Q: The target is the ribonuclease P/MRP protein subunit POP5 from Osteoglossocephalai: MVRLKSRYLLCEVCVSDRSNLLLLDDRAIYTATKAAVARAHGDYGAALSSLGFSVKYLNAHTGIVFLRCRKSHYRLIWSALPFIASLENRGQRVPCFLNCLHVGGTIRTCQKYLVRYNTQQLHRMLPFCQSEAERSEIRKSLLSCTLKKEADDVDEEEDD

The starting design is a 69-residue minibinder: DVEEEIRELRREFREMEDALFEEFLRLLAKSSSPRERVLIRIKFAQTIARMMFEFLEADDEIEREARRQ

The predicted pose of the binder on its target:
């Protein structure tokens, strides 16, 4: 019995005008990614990387994108992402780039990363608070955004 | 069929995320306090991350059930 292992790429679509994120769908990301792989690695690399490749999630308000790849070919996709300079939906071209935040072996470890990433981004807002009491309270709130320690912190990848 | 089921699930989650985003914008517009605005952003970030996880696990379960049949 053979289990195909996955790798997940947690990415962020960066656009100059965030309202343009509403023009995107997962098909646009899928198409742009396959084209980027073909450009970077040729048609053979594109064919290999397309096996088991899917866009699992896109949030049009945050720009968060979640890609699933096979473990054996994820580097073809990962290395091609920087060549994406725009996405297209229904003839509308949206200039953008993708920032790969994390490569993970399980959905859960990617979620743990995203929660920590969000917490870190919100720490940047602490200097805008005027008092030590406010900063302390915000710091406590940011820590509560992290998954609890007793939750599964172990990478779910298994040796097969 | 599995692809249609996942597409419907994604549409349902997107509707909930759209509603949540609109509420987030309303709360920010009403806020006059830097502390309140940070707390609103934290709550939004926590909720979106939780919903993303719920969607991804549900999607994964649909695919697993399809393979068992």
């Amino acid at each position: 019995m053979v289990r195909l292992k996955s790798r997940y790429l947690l990415c962020e679509v960066c656009v100059s005008d965030r309202s343009n994120l509403l023009l995107l769908d997962d098909r646009a990301i899928y198409t742009a990614t396959k084209a980027a792989v073909a450009r970077a690695h040729g048609d053979y690399g594109a064919a290999l990387s397309s096996l088991g490749f899917s866009v699992k999630y896109l949030n049009a308000h945050t720009g968060i994108v979640f890609l699933r790849c096979r473990k054996s070919h994820y580097r073809l996709i990962w290395s091609a992402l920087p060549f994406i300079a725009s996405l297209e939906n229904r003839g509308q071209r949206v200039p953008c780039f993708l920032n790969c935040l994390h490569v993970g072996g399980t959905i859960r470890t990617c979620q743990k990363y995203l929660v920590r990433y969000n917490t870190q981004q919100l720490h940047r807002m602490l200097p805008f608070c005027q008092s030590e009491a406010e900063r302390s309270e915000i710091r406590k709130s940011l820590l509560s955004c992290t998954l609890k320690k007793e939750a599964d912190d172990v990478d779910e990848e298994e040796d097969d | 069929d599995v692809e249609e089921e996942i597409r419907e699930l994604r549409r349902e989650f997107r509707e909930m995320e759209d509603a949540l985003f609109e509420e987030f914008l309303r709360l920010l517009a009403k806020s006059s306090s830097p502390r309140e605005r940070v707390l609103i952003r934290i709550k939004f970030a926590q909720t979106i991350a939780r919903m993303m996880f719920e969607f991804l696990e549900a999607d994964d379960e649909i695919e697993r059930e399809a393979r068992r049949q």

How does it sit on the target?

A: The structures and binding effects described here, however believable, are computed rather than measured. The binder's second helix supplies most of the interface, running from target helix residues such as Leu122 and Met125 across strands bearing Lys56, Tyr57, Phe66 and Arg68. Its first helix adds contacts with the target's Asp26, Lys56, Tyr57 and His61.

Q: What does Glu17Ile/Met52Glu do to the binder?

A: Binder Glu17 hydrogen-bonds to target Tyr57, and binder Met52 rests against target Tyr57, Ile64 and Phe66. The variant underperforms badly in silico, with no reliable placement. Burying a charge in that hydrophobic patch is probably costly, though either swap could be responsible.

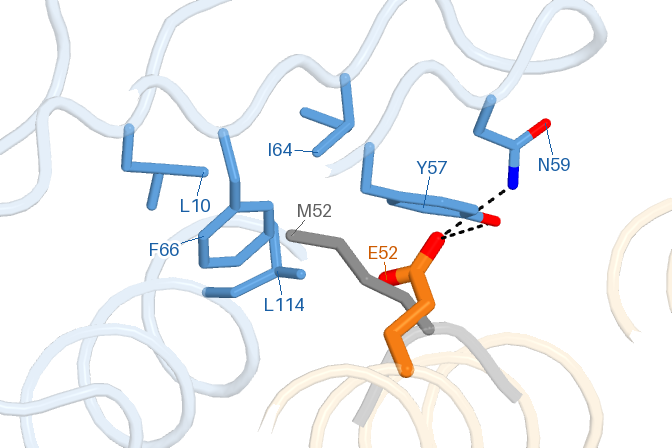
Met52Glu is shown near target Tyr57, Ile64 and Phe66, with the old side chain gray, the new one orange and target residues blue. The close-ups each come from a single predicted structure, whose polar contacts are dashed; a bond that most other predictions lack is treated as absent in the text.

Q: What about Phe53Arg?

A: Binder Phe53, on the second helix, lies against target Ile107 and Gln111. The modelled interface improves, making this the running best. Arginine keeps both contacts, reaches target Arg108 and hydrogen-bonds to Gln111. Its long stem and polar tip seem to suit this partly greasy, partly polar spot.

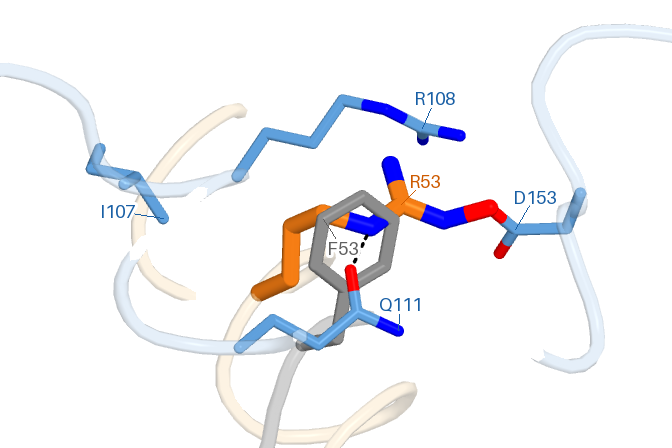
Phe53Arg is shown with target Ile107, Arg108 and Gln111.

Q: And Arg53Ser, replacing that arginine beside target Ile107, Arg108 and Gln111?

A: This is expected to reduce affinity sharply. Serine still hydrogen-bonds to Gln111 but loses the other two residues, suggesting that the bond is insufficient without a long side chain's packing.

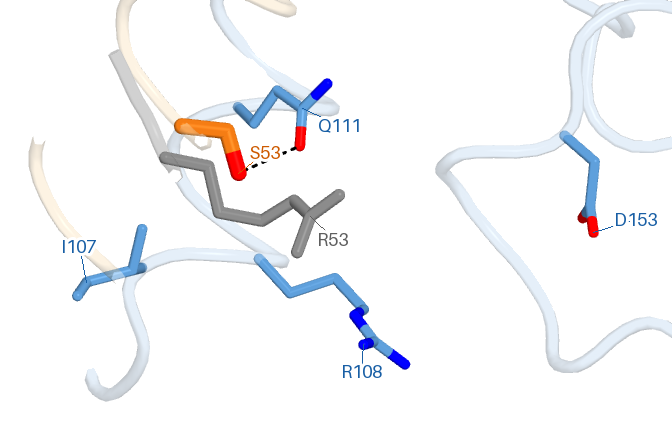
Arg53Ser is shown with target Ile107, Arg108 and Gln111.

Q: How does Arg10Asn/Glu54Ala fare?

A: In the running best, binder Arg10 only grazes target Lys56, and binder Glu54 has no lasting partner on the target. The variant underperforms by a wide margin in silico. Neither new residue holds a target contact, and the little that is lost does not explain the drop.

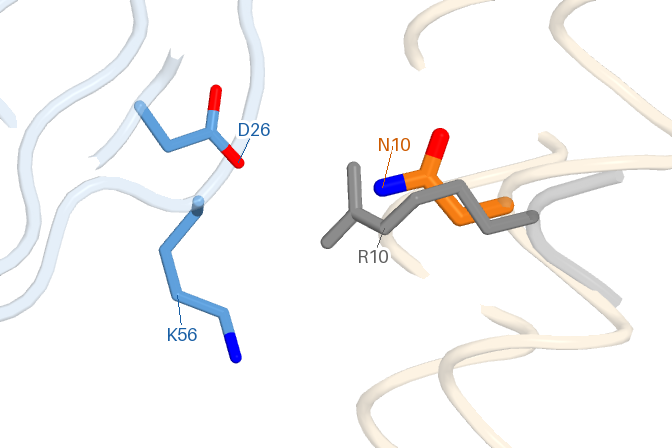
Arg10Asn is shown with target Asp26 and Lys56.

Q: What happens with Arg41Lys?

A: Binder Arg41, on the second helix, leans on target Leu122. The modelled interface deteriorates greatly. Lysine loses that contact and merely brushes target Met125. Since the charge is unchanged, arginine's reach or broad, flat tip may be what matters.

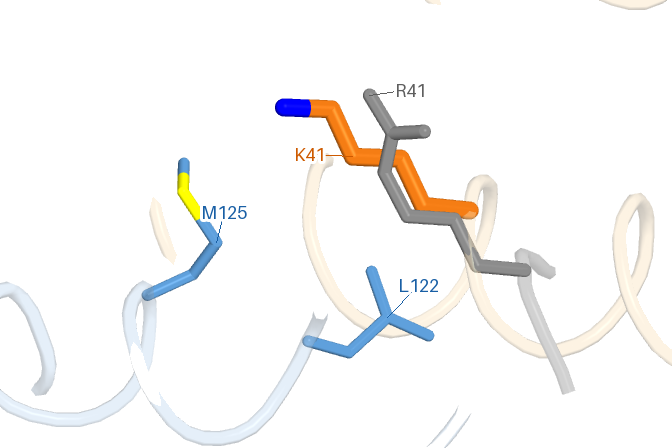
Arg41Lys is shown with target Leu122 and Met125.

Q: What about Glu17Tyr?

A: From the first helix, binder Glu17 both touches and hydrogen-bonds to target Tyr57. The swap is expected to reduce affinity severely, and no dependable pose emerges. A bulky ring may be unable to fit there or reproduce the carboxylate's bond.

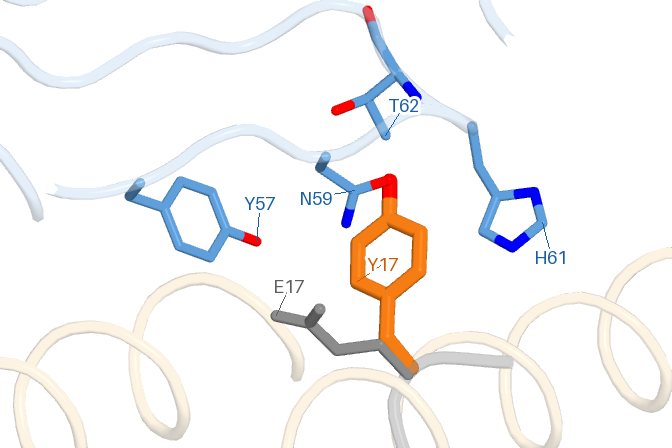
Glu17Tyr is laid onto the earlier design's pose, beside target Tyr57, Asn59, His61 and Thr62.

Q: And Leu56Ala?

A: Binder Leu56 nestles among target Lys56, Phe66 and Ile107. In silico, the variant underperforms heavily. Alanine still meets Phe66 and Ile107 but loses Lys56, and its single methyl group probably leaves the space underfilled.

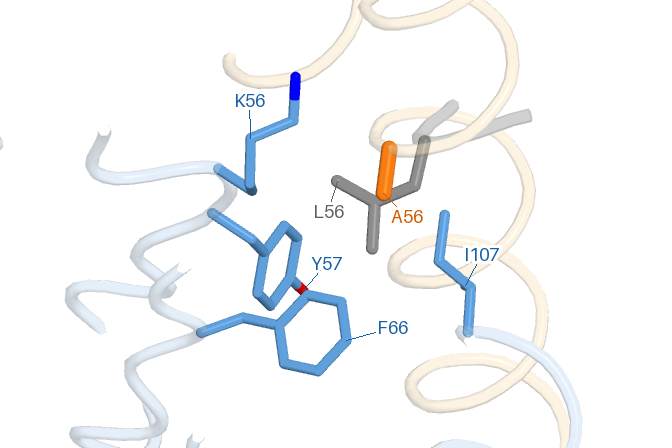
Leu56Ala is shown with target Lys56, Phe66 and Ile107.

Q: What does Phe44His do?

A: Binder Phe44 touches Thr62 in a target loop. The modelled interface is essentially unchanged in quality, so phenylalanine stays. Histidine makes no persistent target contact, which suggests that the touch on Thr62 contributes little.

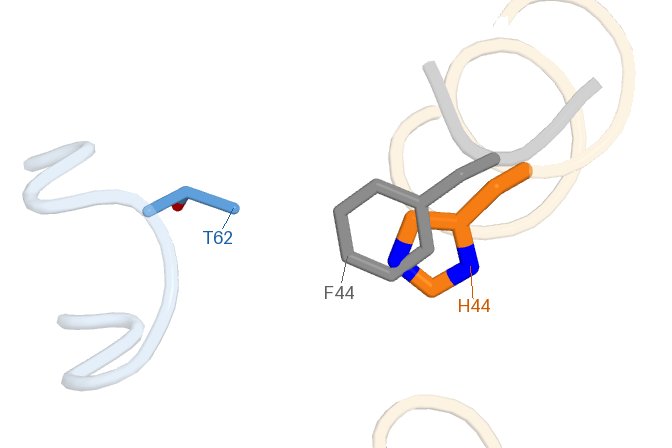
Phe44His is shown with target Thr62.

Q: How about Arg50Leu?

A: Binder Arg50, on the second helix, just skims target Gln111. This variant underperforms in silico. Leucine skims the same residue, so the contacts offer no explanation.

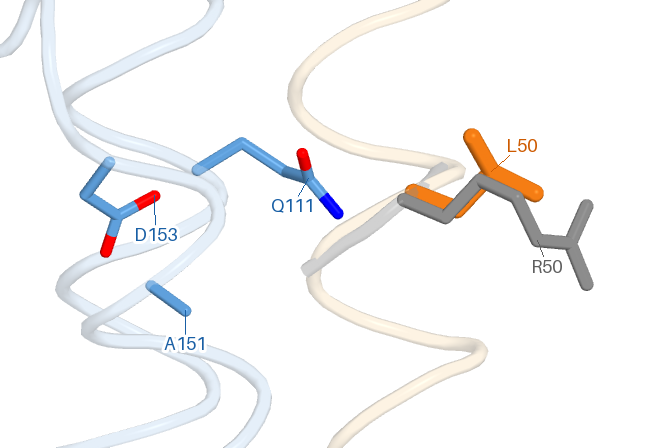
Arg50Leu is shown with target Gln111, Ala151 and Asp153.

Q: What comes of Ala45Leu?

A: Binder Ala45 scarcely reaches Val115 and Asn118 on a target helix. The swap is expected to enhance affinity, and it joins Arg53 in the running best. Leucine settles against Asn118, probably filling space that alanine leaves open. Elsewhere, binder Met52 gains target Gln111 and binder Glu57 gains target Ile107, while binder Phe44 leaves target Thr62.

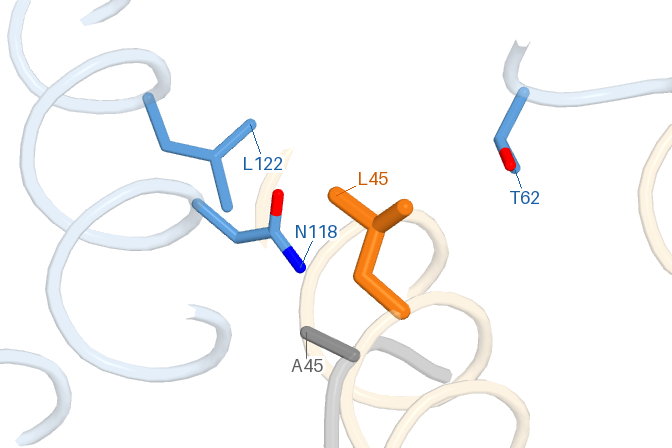
Ala45Leu is shown with target Thr62, Asn118 and Leu122.

Q: And Ala49Gln, one helical turn along?

A: Binder Ala49 sits against target Leu114. Here the modelled interface deteriorates markedly. Glutamine meets target Val115 instead, while binder Arg53 and Glu57 lose target Ile107 and binder Glu17 loses its packing against target Tyr57. The larger, polar side chain may disturb a close fit between the helices.

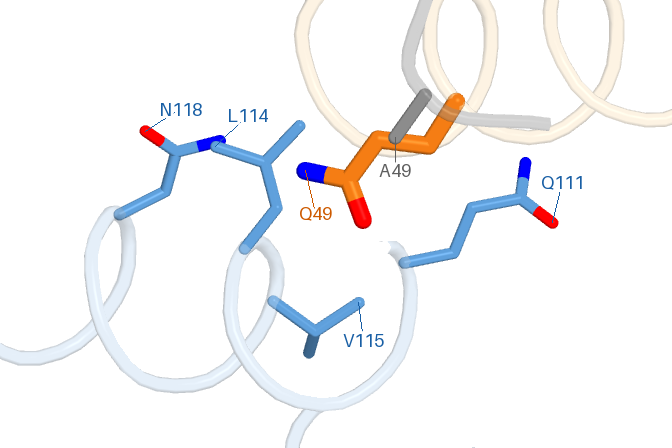
Ala49Gln is shown with target Gln111, Leu114, Val115 and Asn118.

Q: What about Arg10Leu/Ser33Leu?

A: In the current running best, binder Arg10 forms a salt bridge with target Asp26, while Ser33, in the binder's loop, has no regular target contact. The pair underperforms severely in silico and cannot be placed with confidence. Losing the salt bridge is a plausible cause, but the loop swap may contribute.

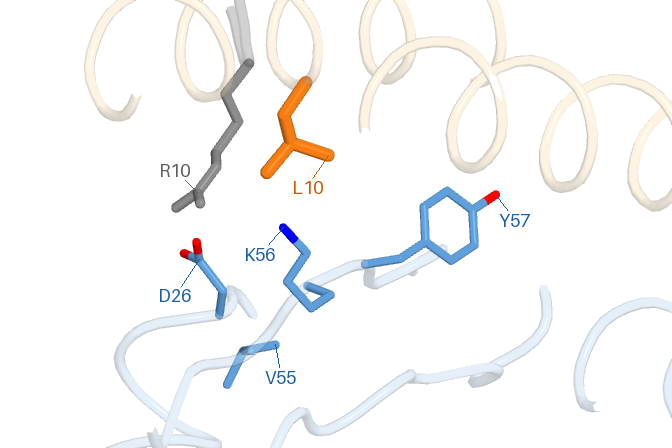
Arg10Leu is shown with target Asp26, Val55, Lys56 and Tyr57.

Q: How does Phe21Leu/Arg53Asp fare?

A: Binder Phe21 rests on target His61. Binder Arg53 lies along target Ile107, Gln111 and Arg108, close to the latter's like charge. Together the swaps are expected to reduce affinity greatly, and the pose is uncertain. Aspartate might complement Arg108, but it lacks arginine's long stem, and leucine removes an aromatic ring beside His61. Either loss could matter.

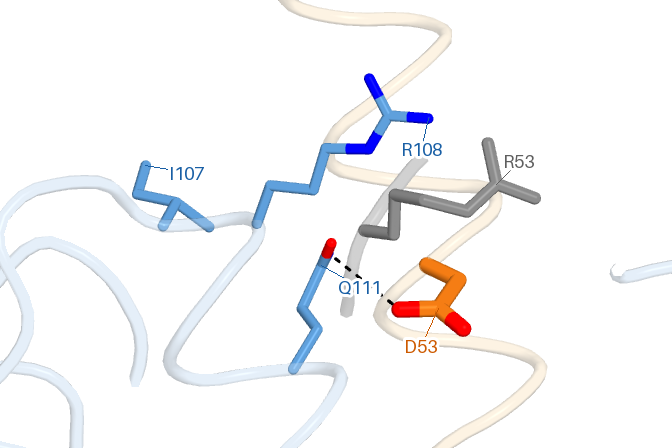
Arg53Asp is shown with target Ile107, Arg108 and Gln111.

Q: What does Asp18Leu do?

A: Binder Asp18, on the first helix, hydrogen-bonds to target His61. The modelled interface deteriorates sharply. Leucine's side chain cannot form that bond and hardly reaches the histidine, so this target loop appears to want a polar partner here.

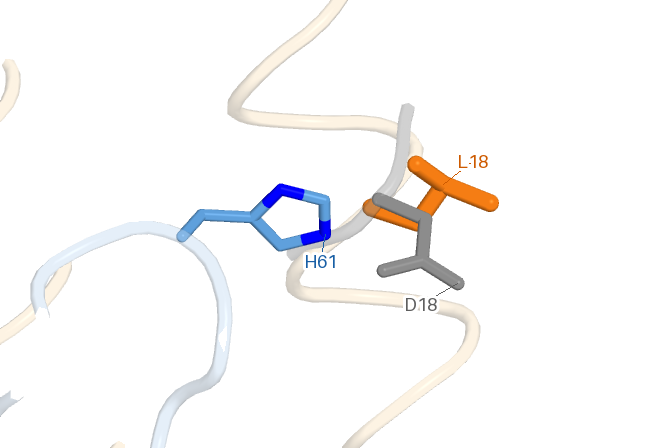
Asp18Leu is shown with target His61.

Q: And Leu56Val, at the leucine that meets target Lys56, Phe66 and Ile107?

A: It underperforms by a large margin in silico. Valine touches all three, but binder Ala49 loses target Leu114 and binder Glu57 loses target Ile107, even as binder Asp60 gains a salt bridge to target Lys56. Shorter and branched nearer the backbone, valine probably fills the site less well and is less suited to a helix.

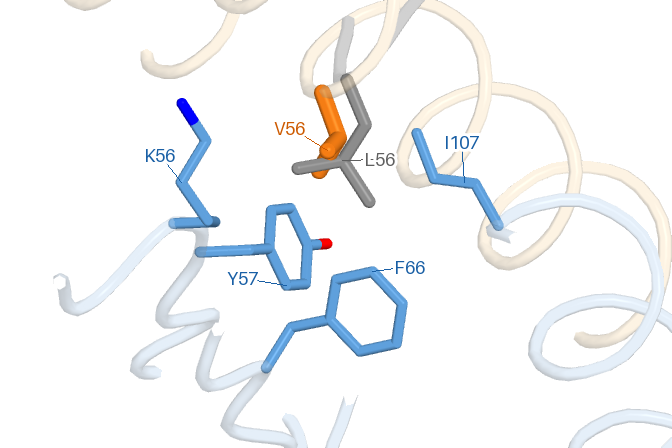
Leu56Val is shown with target Lys56, Phe66 and Ile107.

Q: What about Arg53Ile, facing target Ile107, Arg108 and Gln111?

A: The swap is expected to reduce affinity. Isoleucine keeps Ile107 and Gln111 but misses Arg108, and binder Asp60 loses a salt bridge to target Arg68. As with phenylalanine, hydrophobic packing alone seems to offer less than length combined with a polar tip.

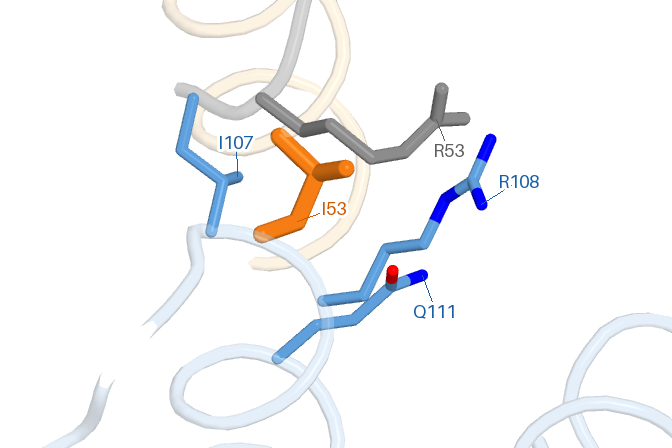
Arg53Ile is shown with target Ile107, Arg108 and Gln111.

Q: What happens with Glu63Asn?

A: Binder Glu63, late in the second helix, forms salt bridges with target Lys56 and Arg68. The modelled interface deteriorates. Asparagine only grazes Lys56, and the bridge from binder Asp60 to Arg68 also disappears. A shorter, neutral side chain is presumably a poorer match for this positive patch.

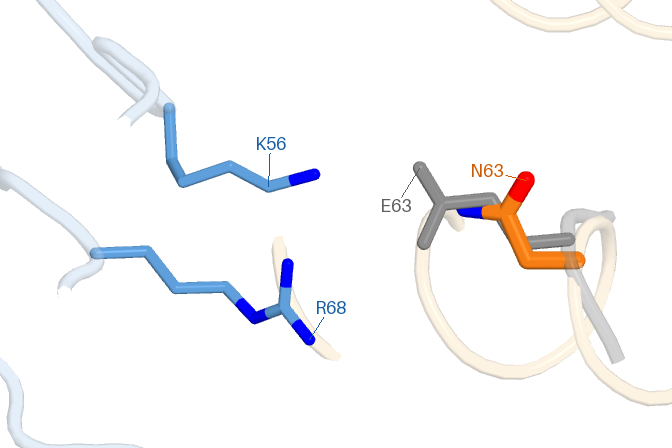
Glu63Asn is shown with target Lys56 and Arg68.

Q: How about Leu39Phe/Leu45Ile?

A: Binder Leu39 brushes target Ser141, and binder Leu45 rests on target Asn118. In silico, the pair underperforms. Phenylalanine finds no stable partner, while isoleucine touches target Val115, Asn118 and Leu122. However, binder Ala49, Met52 and Glu57 each lose a contact. The local gain may come at the expense of fit farther along, though neither swap can be singled out.

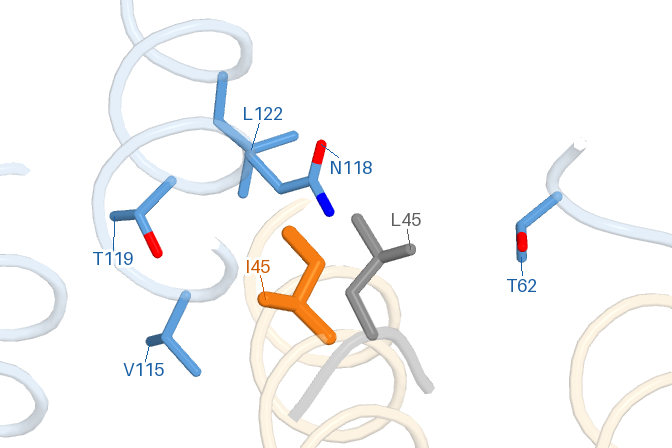
Leu45Ile is shown with target Val115, Asn118 and Leu122.

Q: And Arg50Asp/Asp60Glu?

A: Binder Arg50 lightly touches target Gln111, and binder Asp60 has its salt bridge with target Arg68. This variant outperforms the running best in silico and replaces it. Asp50 still only skims Gln111, whereas Glu60 trades the bridge for a hydrogen bond to target Tyr8 and packing against target Ile107. Binder Ile42 also gains target Asn118, and binder Gln46 hydrogen-bonds to target Thr119. Glutamate's extra reach may help, but the two swaps' contributions cannot be separated.

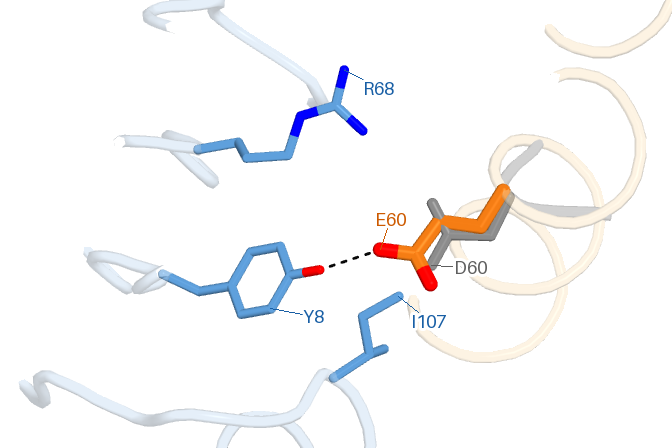
Asp60Glu is shown with target Tyr8, Arg68 and Ile107.

Q: Which design is best overall?

A: The one carrying Ala45Leu/Arg50Asp/Phe53Arg/Asp60Glu, which far outperforms the start in silico and has a confidently predicted interface. Its sequence is: DVEEEIRELRREFREMEDALFEEFLRLLAKSSSPRERVLIRIKFLQTIADMMREFLEADEEIEREARRQ

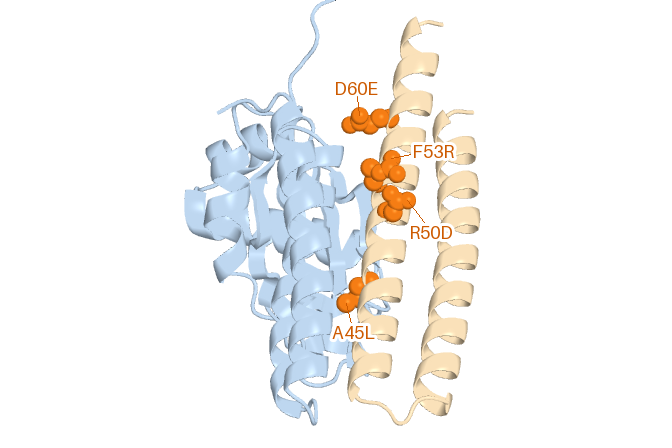
The whole final complex is shown with the target pale blue, the binder pale orange and side chains that differ from the start as orange spheres.

Q: What does this target want from a binder?

A: The predictions favor a closely fitted second helix. That means binder Leu56 and probably Met52 against the patch around target Phe66, a small alanine at binder position 49 and a larger leucine at 45. They favor arginine at binder positions 41 and 53, apparently for its reach and shape.

Around that core, they favor polar partners: binder Glu63 for target Lys56 and Arg68, binder Glu17 for target Tyr57, and binder Asp18 for target His61. Binder Arg10, Asp50 and Glu60 also look useful, though that support comes from paired swaps, while position 44 tolerates histidine.

The predictions argue against shortening binder residues 41, 53 or 56, putting glutamine at 49, removing the acids at 17, 18 or 63 and, less certainly, burying a charge at 52. Even swaps as conservative as arginine to lysine or leucine to valine can be costly in these models.